# A minibinder on the edge of arsenate reductase

The starting design is a helical, 63-residue minibinder that lays its second helix across the strands and N-terminus of arsenate reductase from Pseudomonadota. Its other helices and a loop add contacts around that patch. Nothing here is measured: every structure and outcome is a computed prediction.

Target sequence: MKPVIVFHNPRCSKSRQALALLDSRSIQYKTFLYLENEISYKDFVRILGLLKIKPRDILRVKEKEYLENNLNDMDLTDEEIIKILLKNRKLIERPIAIKGEKAVIARPPEKVFQVL

Starting binder: LEKLKKRMKRIHEEADGNISFAALMLMQEIFEKLENASEGEEEKIKKLIKKLKKMLKKYKEKQ

The predicted pose of the binder on its target:
């Protein structure tokens, strides 16, 4: 059975809760430590496509990097927003679960099961 | 094919936490192919496993 990939921040309670739910059902997974590892532009676009969202929908707007990078400017293009997200990965909402062609932002954490 | 499935289970269990996204996506691809493969596809899957092992080794060395 192919493992679920989970964009994981160990300091995030929702991220930890999603992993605990997968553990409770003995579901195979691997974490992707997105704060320590780069994601290519192409791969990130694919993830957004699987999530069926726009780049703005994945932004953590309360992070200081949001205003620091002028993300409050609603005229920014999707491409510009993605480039900012990839340079400031703290802005990426988590956890994200990916299995095959399914992806979800697991908020609340129980949504992690939707990729099964 | 069962030997390859056991090998992938071991690779999954032994892979430690700082893995590239590309390697993780390849891992998913290999598991999916193993579930759907006929015996004629074993050599293709072995090549993918070799590629995955190289990616995991190279990434470990960068840590």
């Amino acid at each position: 059975m192919k493992p679920v990939i989970v964009f994981h921040n160990p300091r995030c309670s929702k991220s930890r809760q999603a992993l605990a739910l997968l553990d409770s059902r003995s579901i195979q997974y691997k974490t992707f430590l997105y704060l320590e590892n780069e994601i290519s532009y192409k791969d990130f676009v694919r993830i957004l496509g699987l999530l069926k969202i726009k780049p703005r929908d994945i932004l953590r707007v309360k992070e200081k990097e949001y205003l620091e990078n002028n993300l409050n400017d609603m005229d920014l293009t999707d491409e510009e927003i993605i480039k900012i997200l990839l340079k400031n990965r703290k802005l990426i909402e988590r956890p994200i679960a990916i299995k095959g062609e399914k992806a979800v932002i697991a908020r609340p954490p129980e949504k992690v099961f939707q990729v099964l | 094919l069962e030997k390859l499935k056991k090998r992938m289970k071991r690779i999954h269990e032994e892979a430690d936490g700082n893995i590239s996204f590309a390697a993780l996506m390849l891992m998913q691809e290999i598991f999916e192919k193993l579930e759907n493969a006929s015996e004629g596809e074993e050599e293709k899957i072995k090549k993918l496993i070799k590629k995955l092992k190289k990616m995991l080794k190279k990434y470990k060395e960068k840590q």

Binder Phe21 sits among target Phe7, Phe32, Asp43, Ile47 and Ile98, while binder Gln28 hydrogen-bonds to the target's backbone. Each trial alters the running best, initially this design.

## The rim

Binder Tyr59 rests against target Asn37 and hydrogen-bonds to it. Imagine a version differing only by Y59H: how would its affinity compare?

Predicted affinity is higher, and Y59H is carried forward. Histidine keeps the hydrogen bond, and binder Ile19 gains contact with target Lys30. The smaller ring may suit this polar rim.

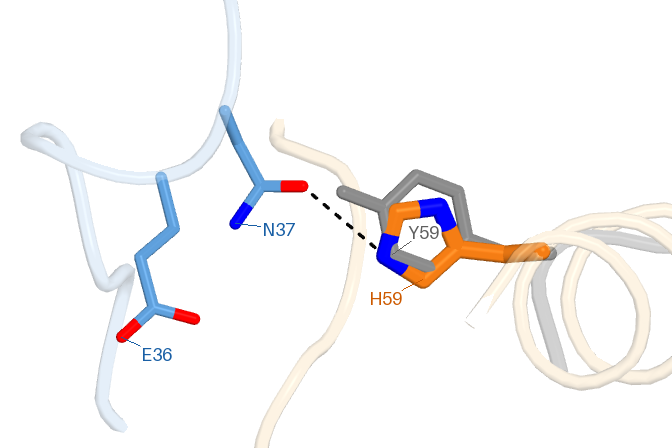
Y59H beside target Glu36 and Asn37, with the old side chain gray, the new one orange and target residues blue. The close-ups each come from a single predicted structure, whose polar contacts are dashed; the text follows the consensus of the predictions, so the two can differ.

## The second helix and the target's backbone

Binder Gln28 touches target Ile5 and hydrogen-bonds to the backbone of Pro3, Ile98 and Gly100. Does binding rise after Q28M?

No, predicted binding falls sharply. Methionine lies against target Pro3, Ile5 and Lys30, and the pose shifts. Greasy contact apparently cannot replace the amide's hydrogen bonds.

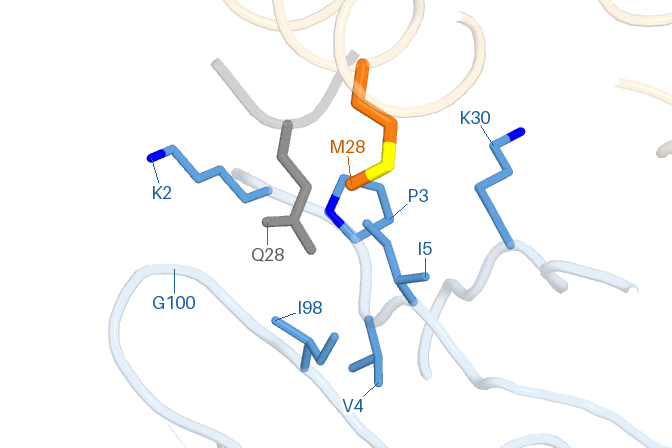
Q28M among target Pro3, Ile5, Lys30, Ile98 and Gly100.

Binder Glu32 forms a salt bridge with target Lys2. Does binding go down after E32F?

Yes, it is predicted to drop steeply. Phenylalanine touches the lysine but cannot pair with its charge, a likely cost, and binder Met27 loses target Pro3.

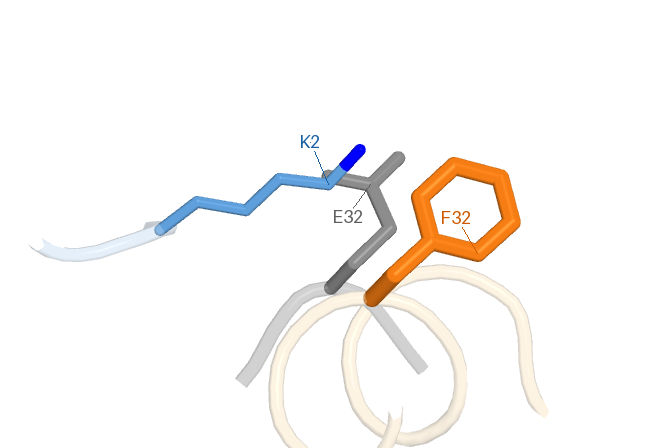
E32F beside target Lys2.

Suppose Q28R and E32N replace those backbone bonds and that salt bridge together. How would affinity compare?

It is computed to be much lower. Arg28 keeps only the Gly100 backbone bond and pairs with target Glu101, but approaches positively charged target Arg46. Asn32 hydrogen-bonds to target Lys2 and Glu101. Repulsion and lost bonds may both contribute.

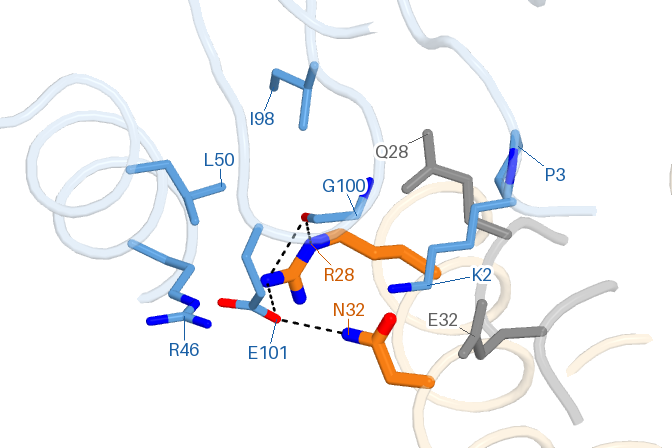
Q28R and E32N near target Lys2, Arg46, Gly100 and Glu101.

## Around target Lys30 and Pro3

Binder His12 contacts target Pro3, Gln28 and Lys30; binder Met25 grazes target Ile5 and Arg46; binder Met8 and Glu13 have no steady partners. Does binding rise with M8V, H12Y, E13R and M25L?

No, modelled binding falls far. Tyr12 touches only Lys30, without the former backbone bond, and Leu25 skims target Ile5 and Asp43. No single substitution can be blamed.

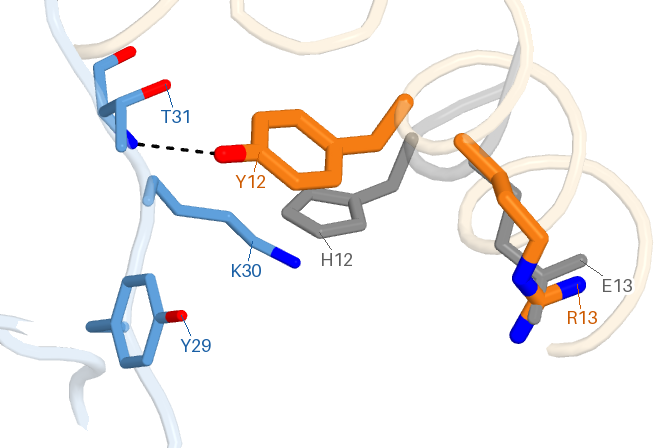
H12Y and E13R near target Tyr29, Lys30 and Thr31, with the old binder laid onto the new pose.

Binder Ala15 hydrogen-bonds through its backbone to target Lys30. Does A15G weaken binding?

No, predicted binding stays level, and alanine is retained. Glycine only brushes Lys30, but binder Met27 gains contact there, perhaps compensating.

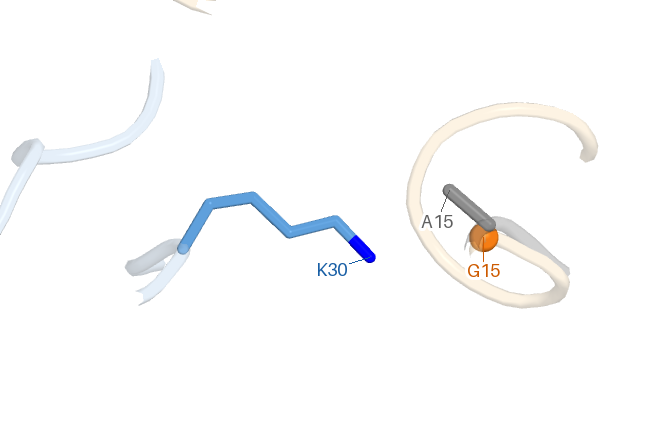
A15G beside target Lys30.

Imagine M8V, A22P, M27I and G40D together. Of the binder residues replaced, only Met27 steadily touches the target, at Pro3. How would affinity compare?

Expected affinity is comparable, so the running best stands. Ile27 still meets Pro3 and Pro22 just reaches target Asp43, leaving the interface much as before.

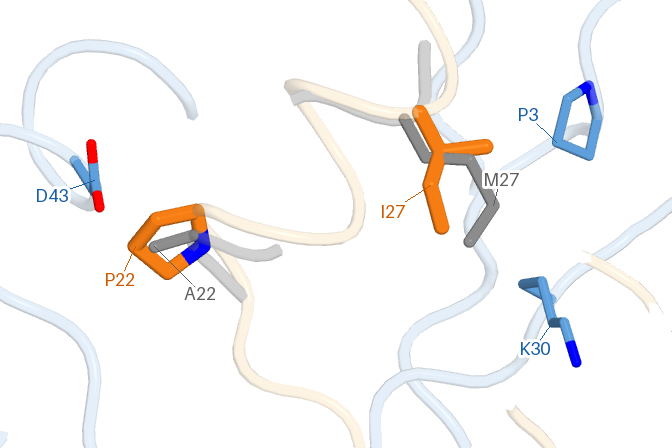
M27I and A22P with target Pro3, Lys30 and Asp43.

Binder Lys9 and Leu34 lack steady contacts, while His12 lies against target Lys30 and its neighbours and Met25 grazes target Ile5 and Arg46. Does binding rise with K9N, H12Y, M25L and L34I?

No, the prediction is far weaker binding. Tyr12 again touches only Lys30, and binder Gln28 loses its bond to target Gly100. These losses may matter, but their cause is not isolated.

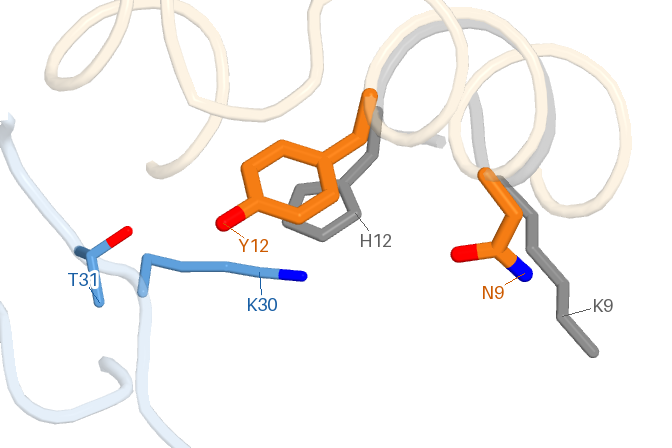
H12Y and K9N near target Lys30 and Thr31, with the old binder laid onto the new pose.

Q28N shortens the binder amide that bonds to target Pro3, Ile98 and Gly100. Does binding go down?

Yes, computed binding drops heavily. Asparagine touches Pro3 but makes none of those bonds, suggesting that reach matters as well as chemistry.

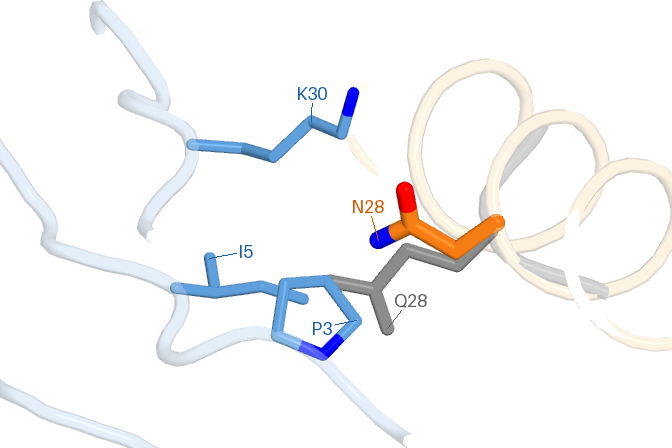
Q28N near target Pro3, Ile5 and Lys30, with the old binder laid onto the new pose.

Now picture H12Y with K58E. Binder His12 meets target Pro3, Gln28 and Lys30, while binder Lys58 has no steady partner. How would affinity compare?

Predicted affinity is higher, and both substitutions are kept. Tyr12 preserves histidine's contacts, reaches target Met1, and hydrogen-bonds to target Gln28 and the Tyr29 backbone. Glu58 makes no steady contact. Tyrosine plausibly helps, but it is not tested alone, and its earlier showings suggest that its fit depends on the accompanying substitutions.

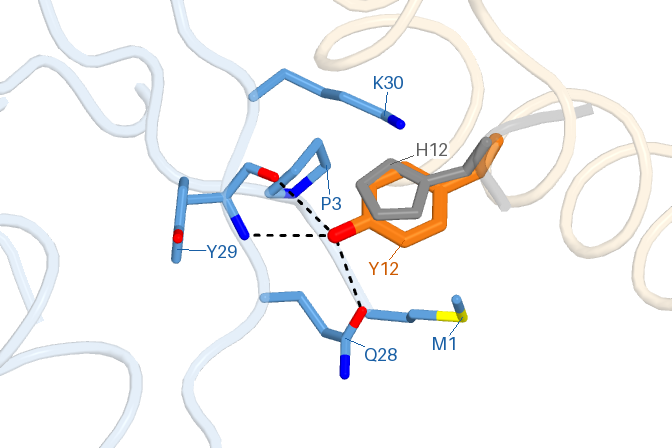
H12Y among target Met1, Pro3, Gln28, Tyr29 and Lys30.

## The target's N-terminus

Binder Met27 leans on target Pro3, and binder Arg7 has no steady contact. Does binding rise after R7E and M27I?

No, it falls in the prediction. Ile27 keeps Pro3 and Glu7 finds no partner, so the contacts do not explain the loss.

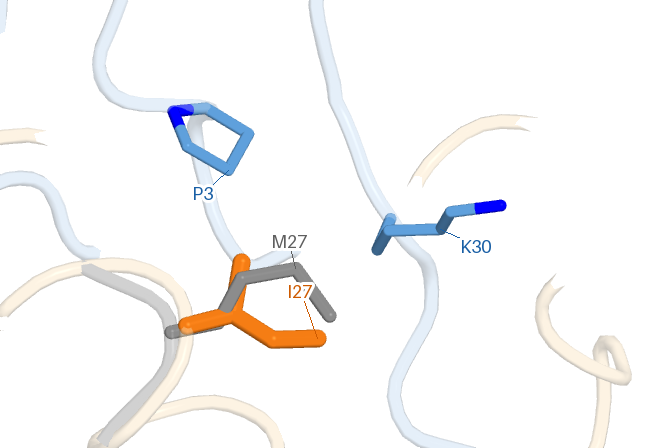
M27I beside target Pro3 and Lys30.

Binder Glu35 now only skims target Met1. Does E35D lower binding?

No, modelled binding holds level, and Glu35 stays. Aspartate makes similarly light contact, so length seems to matter little here.

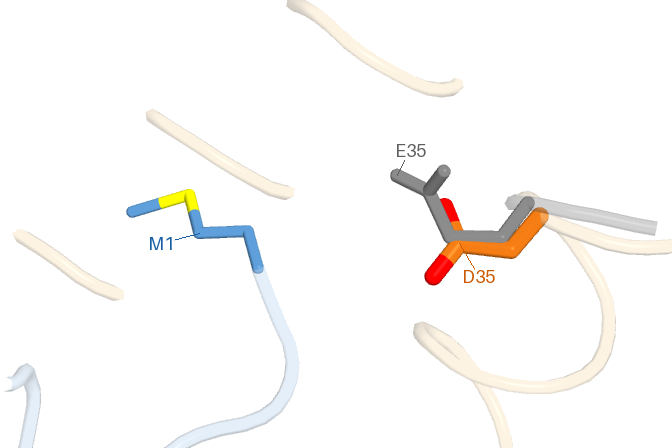
E35D beside target Met1.

## Along the second helix

Binder Phe21 occupies the largely hydrophobic patch around target Phe7 and Phe32. Binder Ile19 and Ser20 graze its edge, and Met25 touches target Ile5. How would affinity compare with I19M, S20N, F21K and M25L?

It is predicted to be far lower, and no reliable binding arrangement emerges. Putting charged lysine into that patch is a likely cause, though the other substitutions may contribute.

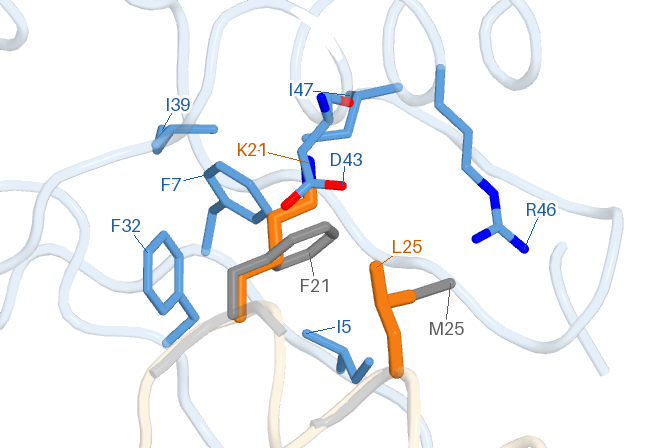
F21K and M25L near target Ile5, Phe7, Phe32 and Ile47, with the variant laid onto the earlier design's pose.

Binder Gln28 holds its backbone bonds, and binder Phe31 covers target Met1, Lys2 and Pro3. Does binding rise after Q28H and F31W?

No, computed binding falls steeply. His28 touches target Lys2 and Gly100 without those bonds, while Trp31 engages only Met1. The result fits the other losses at binder position 28, although tryptophan may share responsibility.

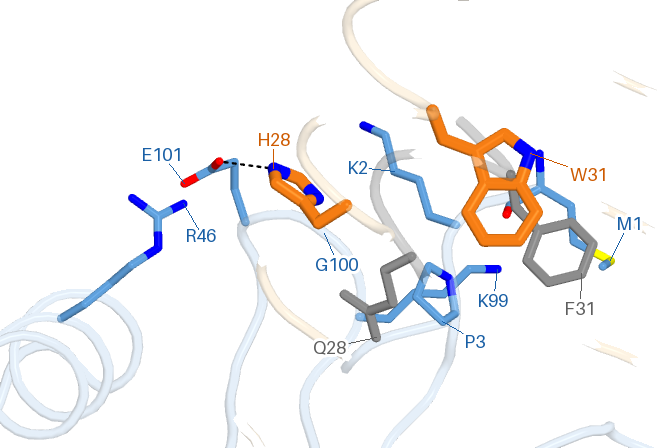
Q28H and F31W near target Met1, Lys2, Pro3 and Gly100.

Binder Met25 and Met27 touch target Ile5 and Pro3 respectively, while binder Ala22 and Glu29 lack steady contacts. Does binding go down with A22P, M25L, M27I and E29D?

No, predicted binding goes up, and all four are carried forward. Pro22 and Leu25 brush target Asp43, Ile27 keeps Pro3, and binder Phe21 gains Ile5. Proline near the helix's start may help seat it, but no substitution earns individual credit.

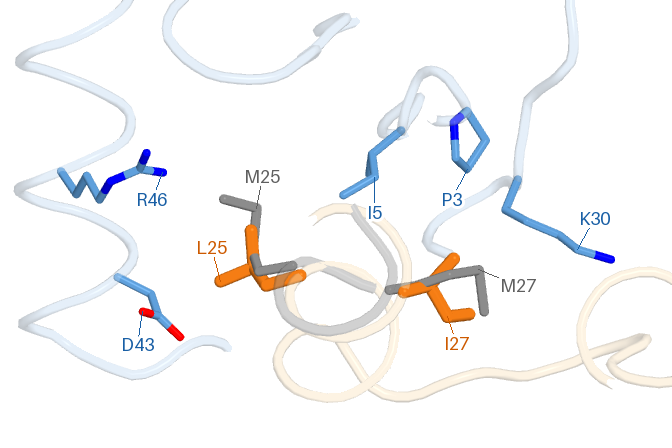
M25L and M27I near target Pro3, Ile5, Asp43 and Arg46.

Binder Phe31 covers the target's first three residues, and binder Glu32 pairs with target Lys2. Imagine F31M with E32D: how would affinity compare?

Predicted affinity is roughly unchanged, and neither is adopted. Met31 still touches target Lys2 and Pro3, and Asp32 keeps the salt bridge, probably preserving what matters.

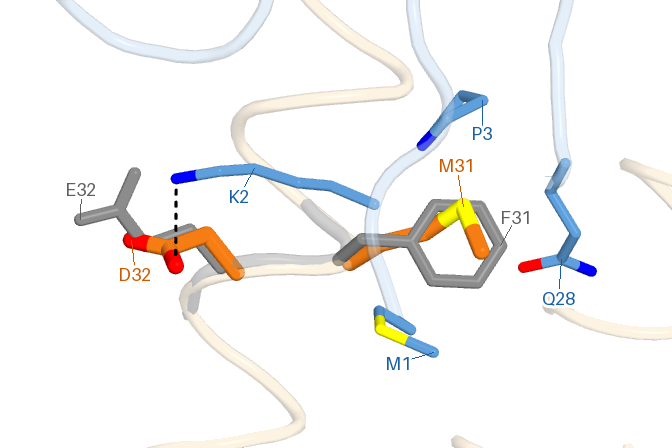
F31M and E32D beside target Met1, Lys2 and Pro3.

## The whole interface

The overall best carries H12Y, A22P, M25L, M27I, E29D, K58E and Y59H, and is predicted to bind far better than the start.

Final binder: LEKLKKRMKRIYEEADGNISFPALLLIQDIFEKLENASEGEEEKIKKLIKKLKKMLKEHKEKQ

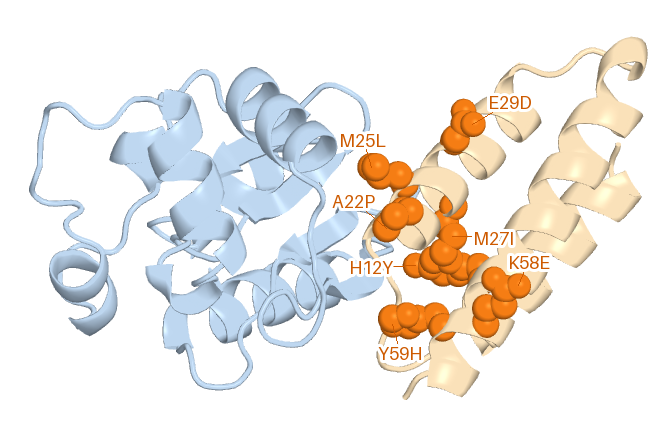
The final complex, with the target pale blue, the binder pale orange and side chains that differ from the start as orange spheres.

What does this target want? The predictions favor glutamine at binder position 28, long enough to hydrogen-bond to the backbone of target Pro3, Ile98 and Gly100. They favor keeping aromatic Phe21 in the hydrophobic patch, beside binder Leu24, which is never varied. At the target's N-terminus, they favor nonpolar side chains at binder positions 27 and 31 and an acid at 32 facing target Lys2. Around the rim, they favor binder His59 against target Asn37 and, in suitable company, binder Tyr12 along target Tyr29 and Lys30.

They disfavor replacing binder Gln28, removing the charge at 32 and, less certainly, putting a charge at 21. A substitution is best judged in context, since H12Y, M25L and M27I each appear in both predicted gains and predicted losses.